# Mutating a minibinder against a Bacteroides fragilis cupin domain-containing protein

Target sequence: MHNIIRELSEITAMPTVHGIGLKRVLLYSNETVSAITQIAVTQLRSGESVEMHIHKTMDEHYIFLEGEAIMFLNDEKHICKNGTYILVCSGTEHSLEALTDIKFITIGVAY

Starting binder sequence: GIEEEFERILEELKQMDSEELMKWWEEEGKEKILRLFRELKSSEIRYRKVDQLIDVFKERASEEDYQRFTIELYGLVQ

Predicted structure:
Amino acid sequence: MHNIIRELSEITAMPTVHGIGLKRVLLYSNETVSAITQIAVTQLRSGESVEMHIHKTMDEHYIFLEGEAIMFLNDEKHICKNGTYILVCSGTEHSLEALTDIKFITIGVAY
Amino acid sequence: GIEEEFERILEELKQMDSEELMKWWEEEGKEKILRLFRELKSSEIRYRKVDQLIDVFKERASEEDYQRFTIELYGLVQ
Repeated sequence: MHNIIRELSEITAMPTVHGIGLKRVLLYSNETVSAITQIAVTQLRSGESVEMHIHKTMDEHYIFLEGEAIMFLNDEKHICKNGTYILVCSGTEHSLEALTDIKFITIGVAY
Repeated sequence: GIEEEFERILEELKQMDSEELMKWWEEEGKEKILRLFRELKSSEIRYRKVDQLIDVFKERASEEDYQRFTIELYGLVQ
């Protein structure tokens, strides 16, 4: 393994696998020996949403950088804004709704 | 359809041992799964299928292979 240095501005934003939002991947799972699945910066347009879903064996860290969104964690509604950090533990149903254009970091860690 | 193709893949994988599973994953599984998952619009359905794949590997692969597969699968479909 080796050190990696990347500039976010030099990474091309690509459609997500499901087609909602644009993602810039900073670190892929095959670039580290740790259990990180991905580190990425994602942008959603106002009104876009990621449907309720659950991860059985992965924790997700969300760090919100711009805009406002609503994250549902199971039955709980949470407002996300610049500086909000959320740890979505494995087994937690969650969804995300963009109230404005938003930008956030995700870090996935499998176990 | 996509659902039927996925079910055929699961049935094939259930016939494999750890070495065969990891070979499949490296040589053809990543591309097949990515293609199928790009056509699924529902995150809920997509992650249920992720769980089905993880369960097959958990039951049939070594602990180390199952863990590597899990990391790579989540990274592939996020």

All structures and binding effects described here are computed predictions, not measurements.

## Round 1

What is the expected effect of the binder mutation Glu72Tyr?

Prediction: Weaker binding. Glu72, in binder helix 5, only grazes target Ser29. With tyrosine, no reliable bound arrangement emerges, so contacts cannot explain the loss. The starting design remains the current lead.

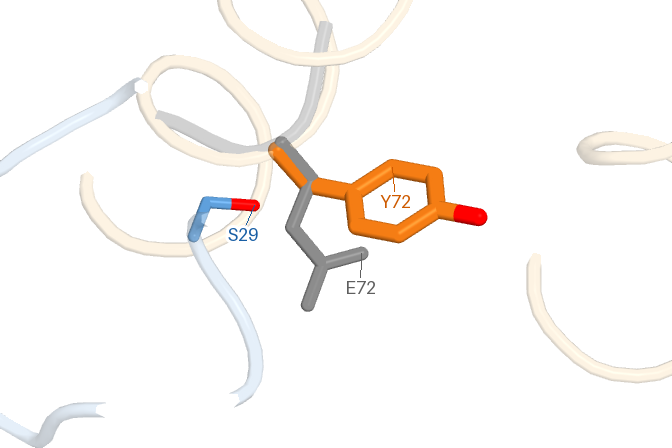
Glu72Tyr beside target Ser29, with the old side chain gray, the new one orange and target residues blue. Throughout, dashed lines are the polar contacts of just the one model drawn; the text counts only contacts that most of the models share.

## Round 2

Is Arg38Leu + Gln78Tyr better than, worse than or the same as the current lead?

Prediction: Worse. Arg38 in helix 3 rests on target Val17, while the terminal Gln78 hydrogen-bonds to target Lys23, Thr37 and Glu60. The variant cannot be placed confidently, and neither mutation can be singled out.

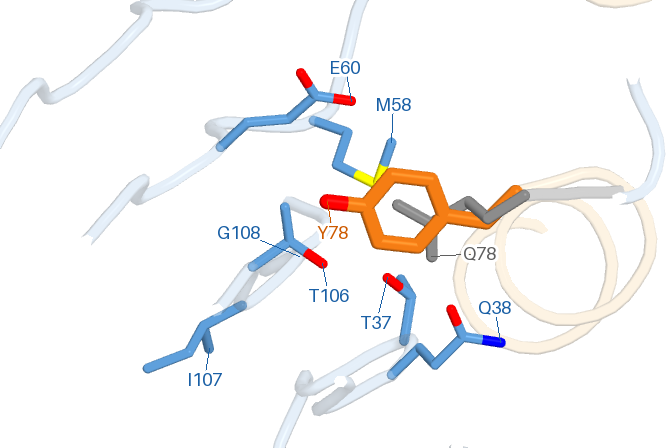
Gln78Tyr with target Thr37, Gln38, Met58 and Glu60.

## Round 3

Is binding lost with Tyr47Ser?

Prediction: No, it is preserved. Tyr47 in helix 4 lies against target His53 and His55. Serine instead hydrogen-bonds to the target's Ile54 backbone, and binder Ser43 gains bonds to target Glu51, perhaps offsetting the lost packing. The lead keeps tyrosine.

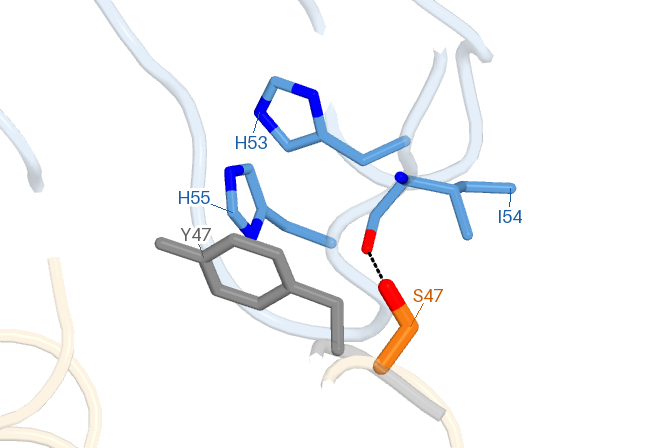
Tyr47Ser with target His53, Ile54 and His55.

## Round 4

Does Ser42Tyr + Gly75Leu favor or disfavor binding?

Prediction: It strongly disfavors binding. Ser42, in a binder loop, hydrogen-bonds to target Glu51, and the backbone of Gly75 in helix 5 bonds to target Gln38. Added bulk could obstruct either close approach, but there is no trustworthy model to check.

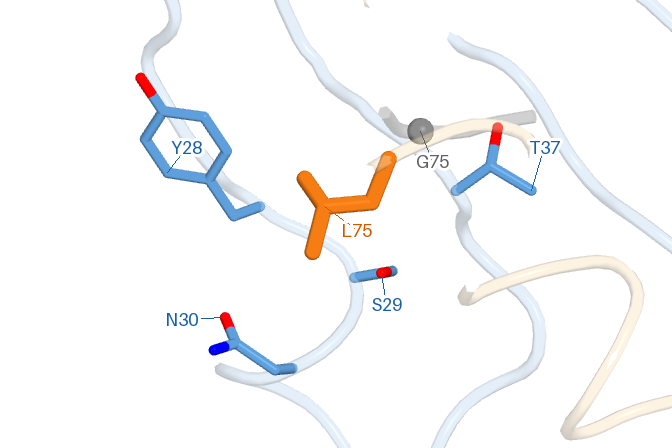
Gly75Leu with target Tyr28, Ser29, Asn30 and Thr37.

## Round 5

How is Tyr47Leu + Gly75His expected to affect binding?

Prediction: It greatly diminishes binding, leaving no dependable model of the complex. Position 47 tolerates losing its ring in round 3, so suspicion falls on Gly75, which may have no room for a side chain near target Gln38. Neither mutation is tested alone.

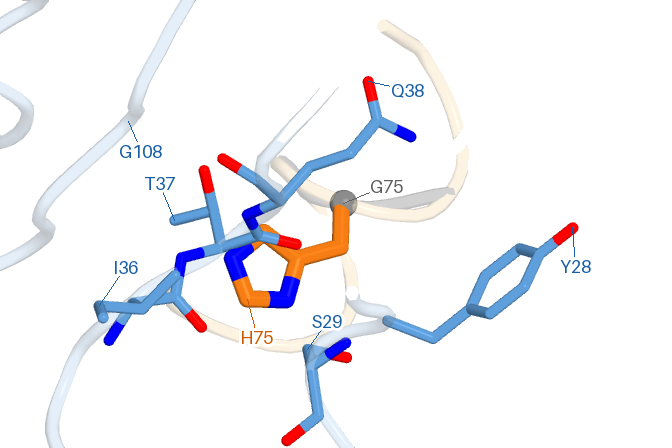
Gly75His laid onto the earlier design's pose, with target Ser29, Ile36, Thr37 and Gln38.

## Round 6

How does Val77Lys compare with the current lead?

Prediction: Far worse. Val77 in helix 5 merely brushes target Val17, and the lysine variant has no convincing placement. That light contact does not explain so large a drop, though a charge may suit a nonpolar spot poorly.

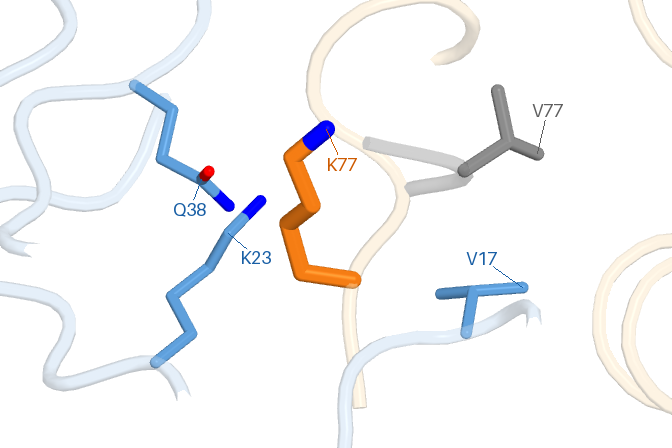
Val77Lys laid onto the earlier design's pose, with target Val17, Lys23 and Gln38.

## Round 7

Is binding lost with Glu44Ala + Glu72His?

Prediction: No, it is gained. Both glutamates have only glancing contacts. Now the backbones of Ala44 and Ser43 in helix 4 hydrogen-bond to target Glu51, perhaps helped by removing a nearby negative charge. His72 bonds to target Ser29 and packs against Ser29 and Asn30, a fit that may need a smaller ring than tyrosine's. The credit cannot be divided, and both mutations enter the lead.

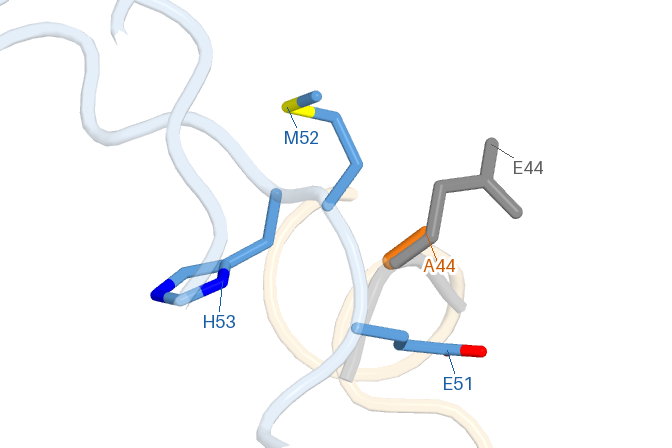
Glu44Ala with target Glu51, Met52 and His53.

## Round 8

Does Thr70Asn + Tyr74Val help or hinder binding?

Prediction: It hinders binding. In helix 5, Asn70 replaces faint contacts with hydrogen bonds to target Thr57 and the Tyr111 backbone. Val74 still packs on target Thr37 and Met58, but loses tyrosine's contact with His55 and both its bonds to Thr57. Binder His72 also loses its hydrogen bond. Removing the ring and hydroxyl is the likelier cause, though it is not isolated.

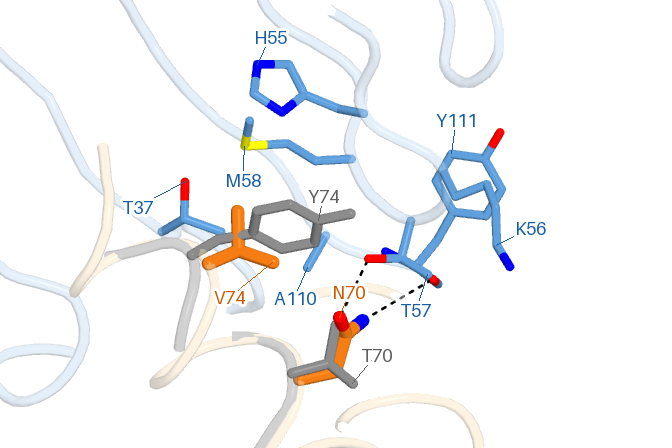
Tyr74Val and Thr70Asn with target Thr37, His55, Thr57, Met58 and Tyr111.

## Round 9

What effect is expected from Thr70Val?

Prediction: Essentially none. These similarly shaped side chains both just skim target Thr57 and Ala110, suggesting that the hydroxyl contributes little. The lead retains threonine.

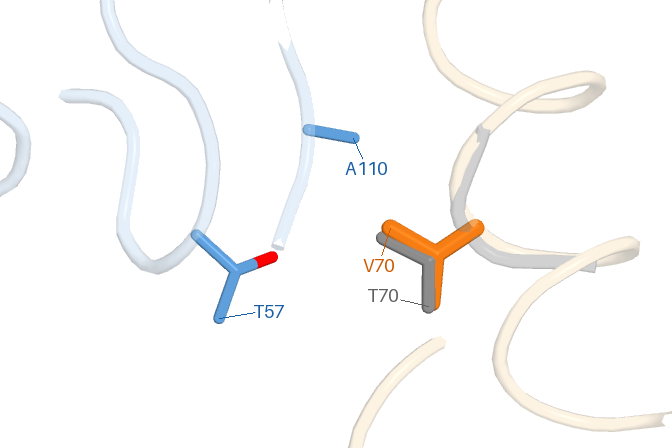
Thr70Val with target Thr57 and Ala110.

## Round 10

Is Ala44Leu + Val77Ile better than, worse than or level with the current lead?

Prediction: Worse. Leu44 loses alanine's backbone bond to target Glu51, and binder Ser42 and Ser43 lose their bonds to it too. Ile77 remains peripheral, near target Val17 and His18. Leucine may displace the start of helix 4, although either mutation could contribute.

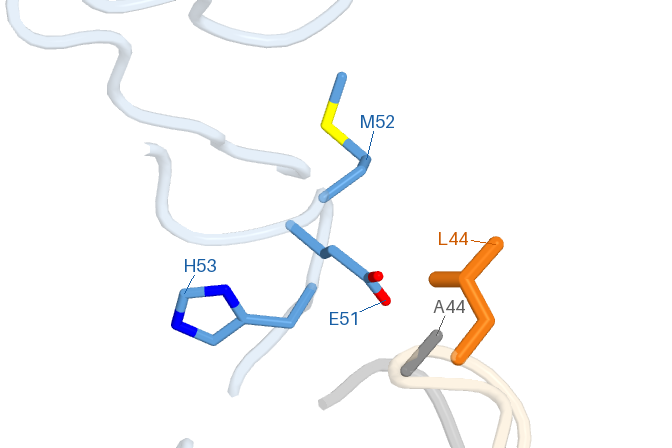
Ala44Leu with target Glu51, Met52 and His53.

## Round 11

Is binding lost with Tyr66Phe?

Prediction: Yes, it declines. The mutation removes a hydroxyl from helix 5, but neither residue touches the target consistently, so the contacts leave this result unexplained.

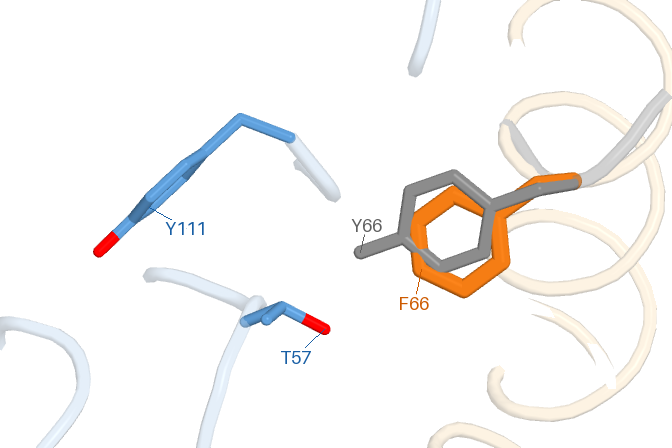
Tyr66Phe with target Thr57 and Tyr111.

## Round 12

Does Phe37Tyr + Thr70Val favor or disfavor binding?

Prediction: It disfavors binding. Thr70Val alone is neutral, which points to Phe37Tyr in helix 3. Tyrosine turns a slight touch on target Val17 into packing on Val17 and His18. However, binder Leu34 leaves target Val17, Ser42 loses its bond to target Glu51, and Ser43 leaves target His53 while gaining a Glu51 bond. The new packing seems to come at the expense of existing contacts.

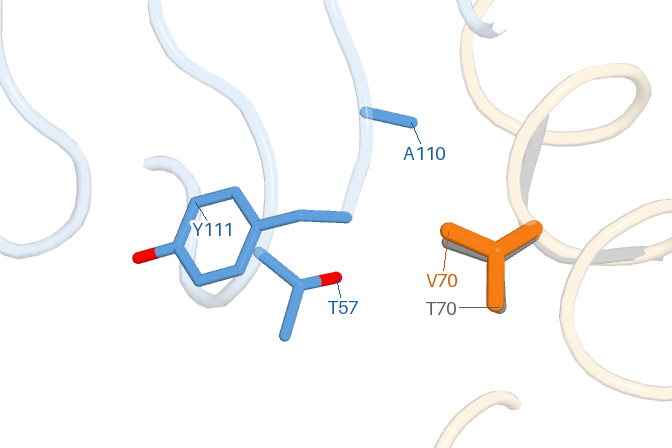
Thr70Val with target Thr57, Ala110 and Tyr111.

## Round 13

What is the expected effect of Ile71Lys?

Prediction: Enhanced binding. Ile71 in helix 5 packs on target Ala35 and Thr37. Lysine packs along target Ser29, Ala35 and Ile36 and hydrogen-bonds to the backbones of Ser29, Thr32 and Ser34. Its long chain probably preserves nonpolar contact while delivering an ammonium group to a cluster of carbonyl oxygens. Lys71 joins the lead.

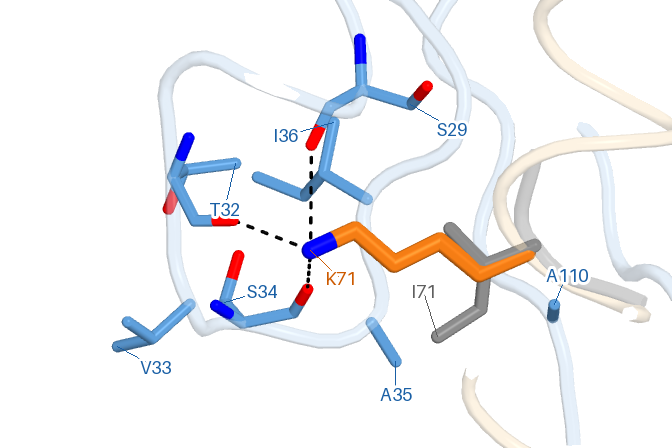
Ile71Lys with target Ser29, Thr32, Ser34, Ala35 and Ile36.

## Round 14

How does Gln78Tyr alone compare with the current lead?

Prediction: Far worse. Tyrosine keeps the backbone bond to target Lys23 and packs against His55, Met58 and Glu60, but gives up glutamine's bond to Thr37 and contact with Gln38. Binder Ser43 also leaves target His53. This site appears to prefer a slender polar side chain, which may also account for round 2.

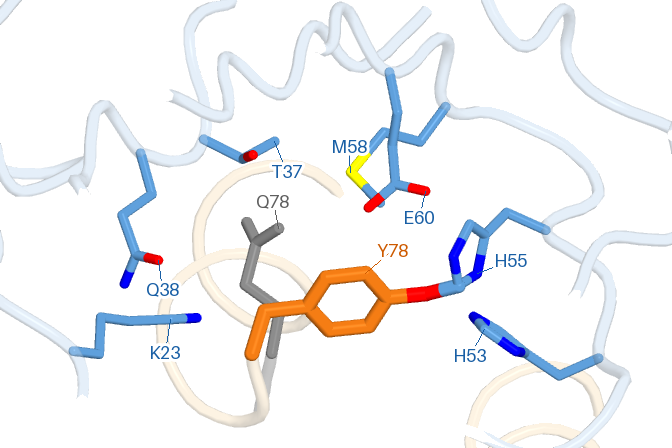
Gln78Tyr with target Lys23, Thr37, Gln38, His55, Met58 and Glu60.

## Round 15

Is binding lost with Ser43Ile?

Prediction: No, it improves. Isoleucine keeps serine's backbone bond to target Glu51 and contact with His53, and adds packing on His18, Val50 and Glu51. The branched hydrophobic side chain probably fills space that serine leaves open. Ile43 is carried forward.

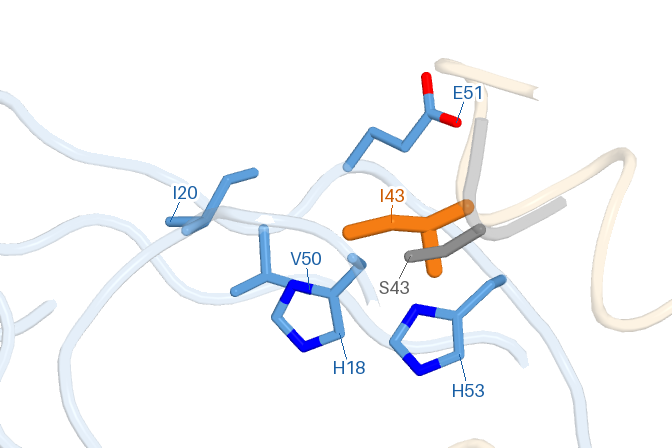
Ser43Ile with target His18, Ile20, Val50, Glu51 and His53.

## Round 16

Does Ser18Asp + Ser42Asn help or hinder binding?

Prediction: It hinders binding severely, and no credible complex emerges. Ser18 in helix 2 has no lasting target contact, whereas Ser42 bonds to target Glu51. As in round 4, a larger residue at 42 may disturb that bond, but an indirect effect of Asp18 cannot be excluded.

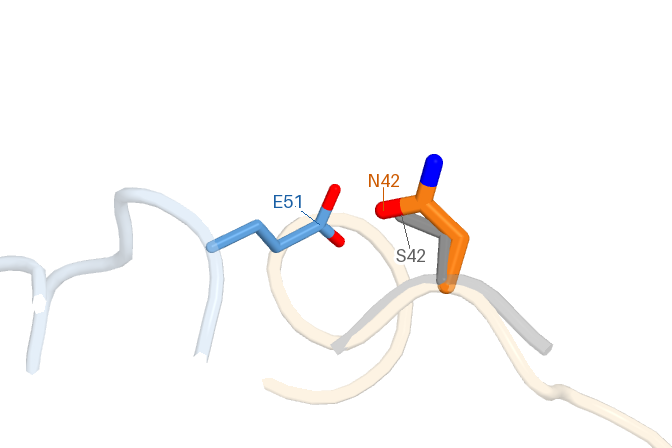
Ser42Asn laid onto the earlier design's pose, with target Glu51.

## What this target wants

The best design is the round 15 lead, carrying Ser43Ile + Glu44Ala + Ile71Lys + Glu72His. It is predicted to bind far better than the starting design, with a confidently modelled interface.

Final binder sequence: GIEEEFERILEELKQMDSEELMKWWEEEGKEKILRLFRELKSIAIRYRKVDQLIDVFKERASEEDYQRFTKHLYGLVQ

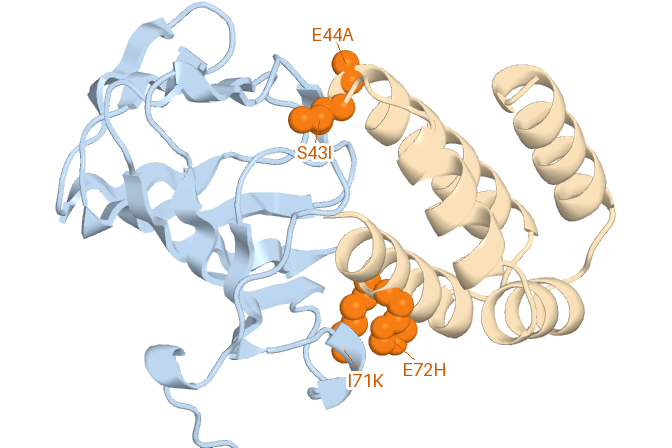
The final complex, with the target pale blue, the binder pale orange and side chains that differ from the start as orange spheres.

Around target Glu51, the predictions favor hydrophobic isoleucine at binder position 43, flanked by small Ser42 and Ala44, with all three supplying hydrogen bonds. At the target's Ser29 to Ile36 stretch, they favor lysine at 71 to reach the backbone and, less certainly, histidine at 72.

They also favor keeping Tyr74 for its ring and its bonds to target Thr57, Gly75 beside target Gln38, and Gln78 bonded to target Thr37. Tyr66, which bonds to the target's Tyr111 backbone in the final model, is worth retaining. Binder Asp55 forms a salt bridge with target Lys56, and binder Leu34 and Arg46 contact target Val17, though none of these three is tested. Position 47 tolerates serine, and 70 tolerates valine.

The predictions argue against tyrosine at 72 or 78, lysine at 77 and phenylalanine at 66. On the weaker evidence of paired mutations, they also discourage tyrosine at 37, valine at 74 and added bulk at 42, 44 or 75.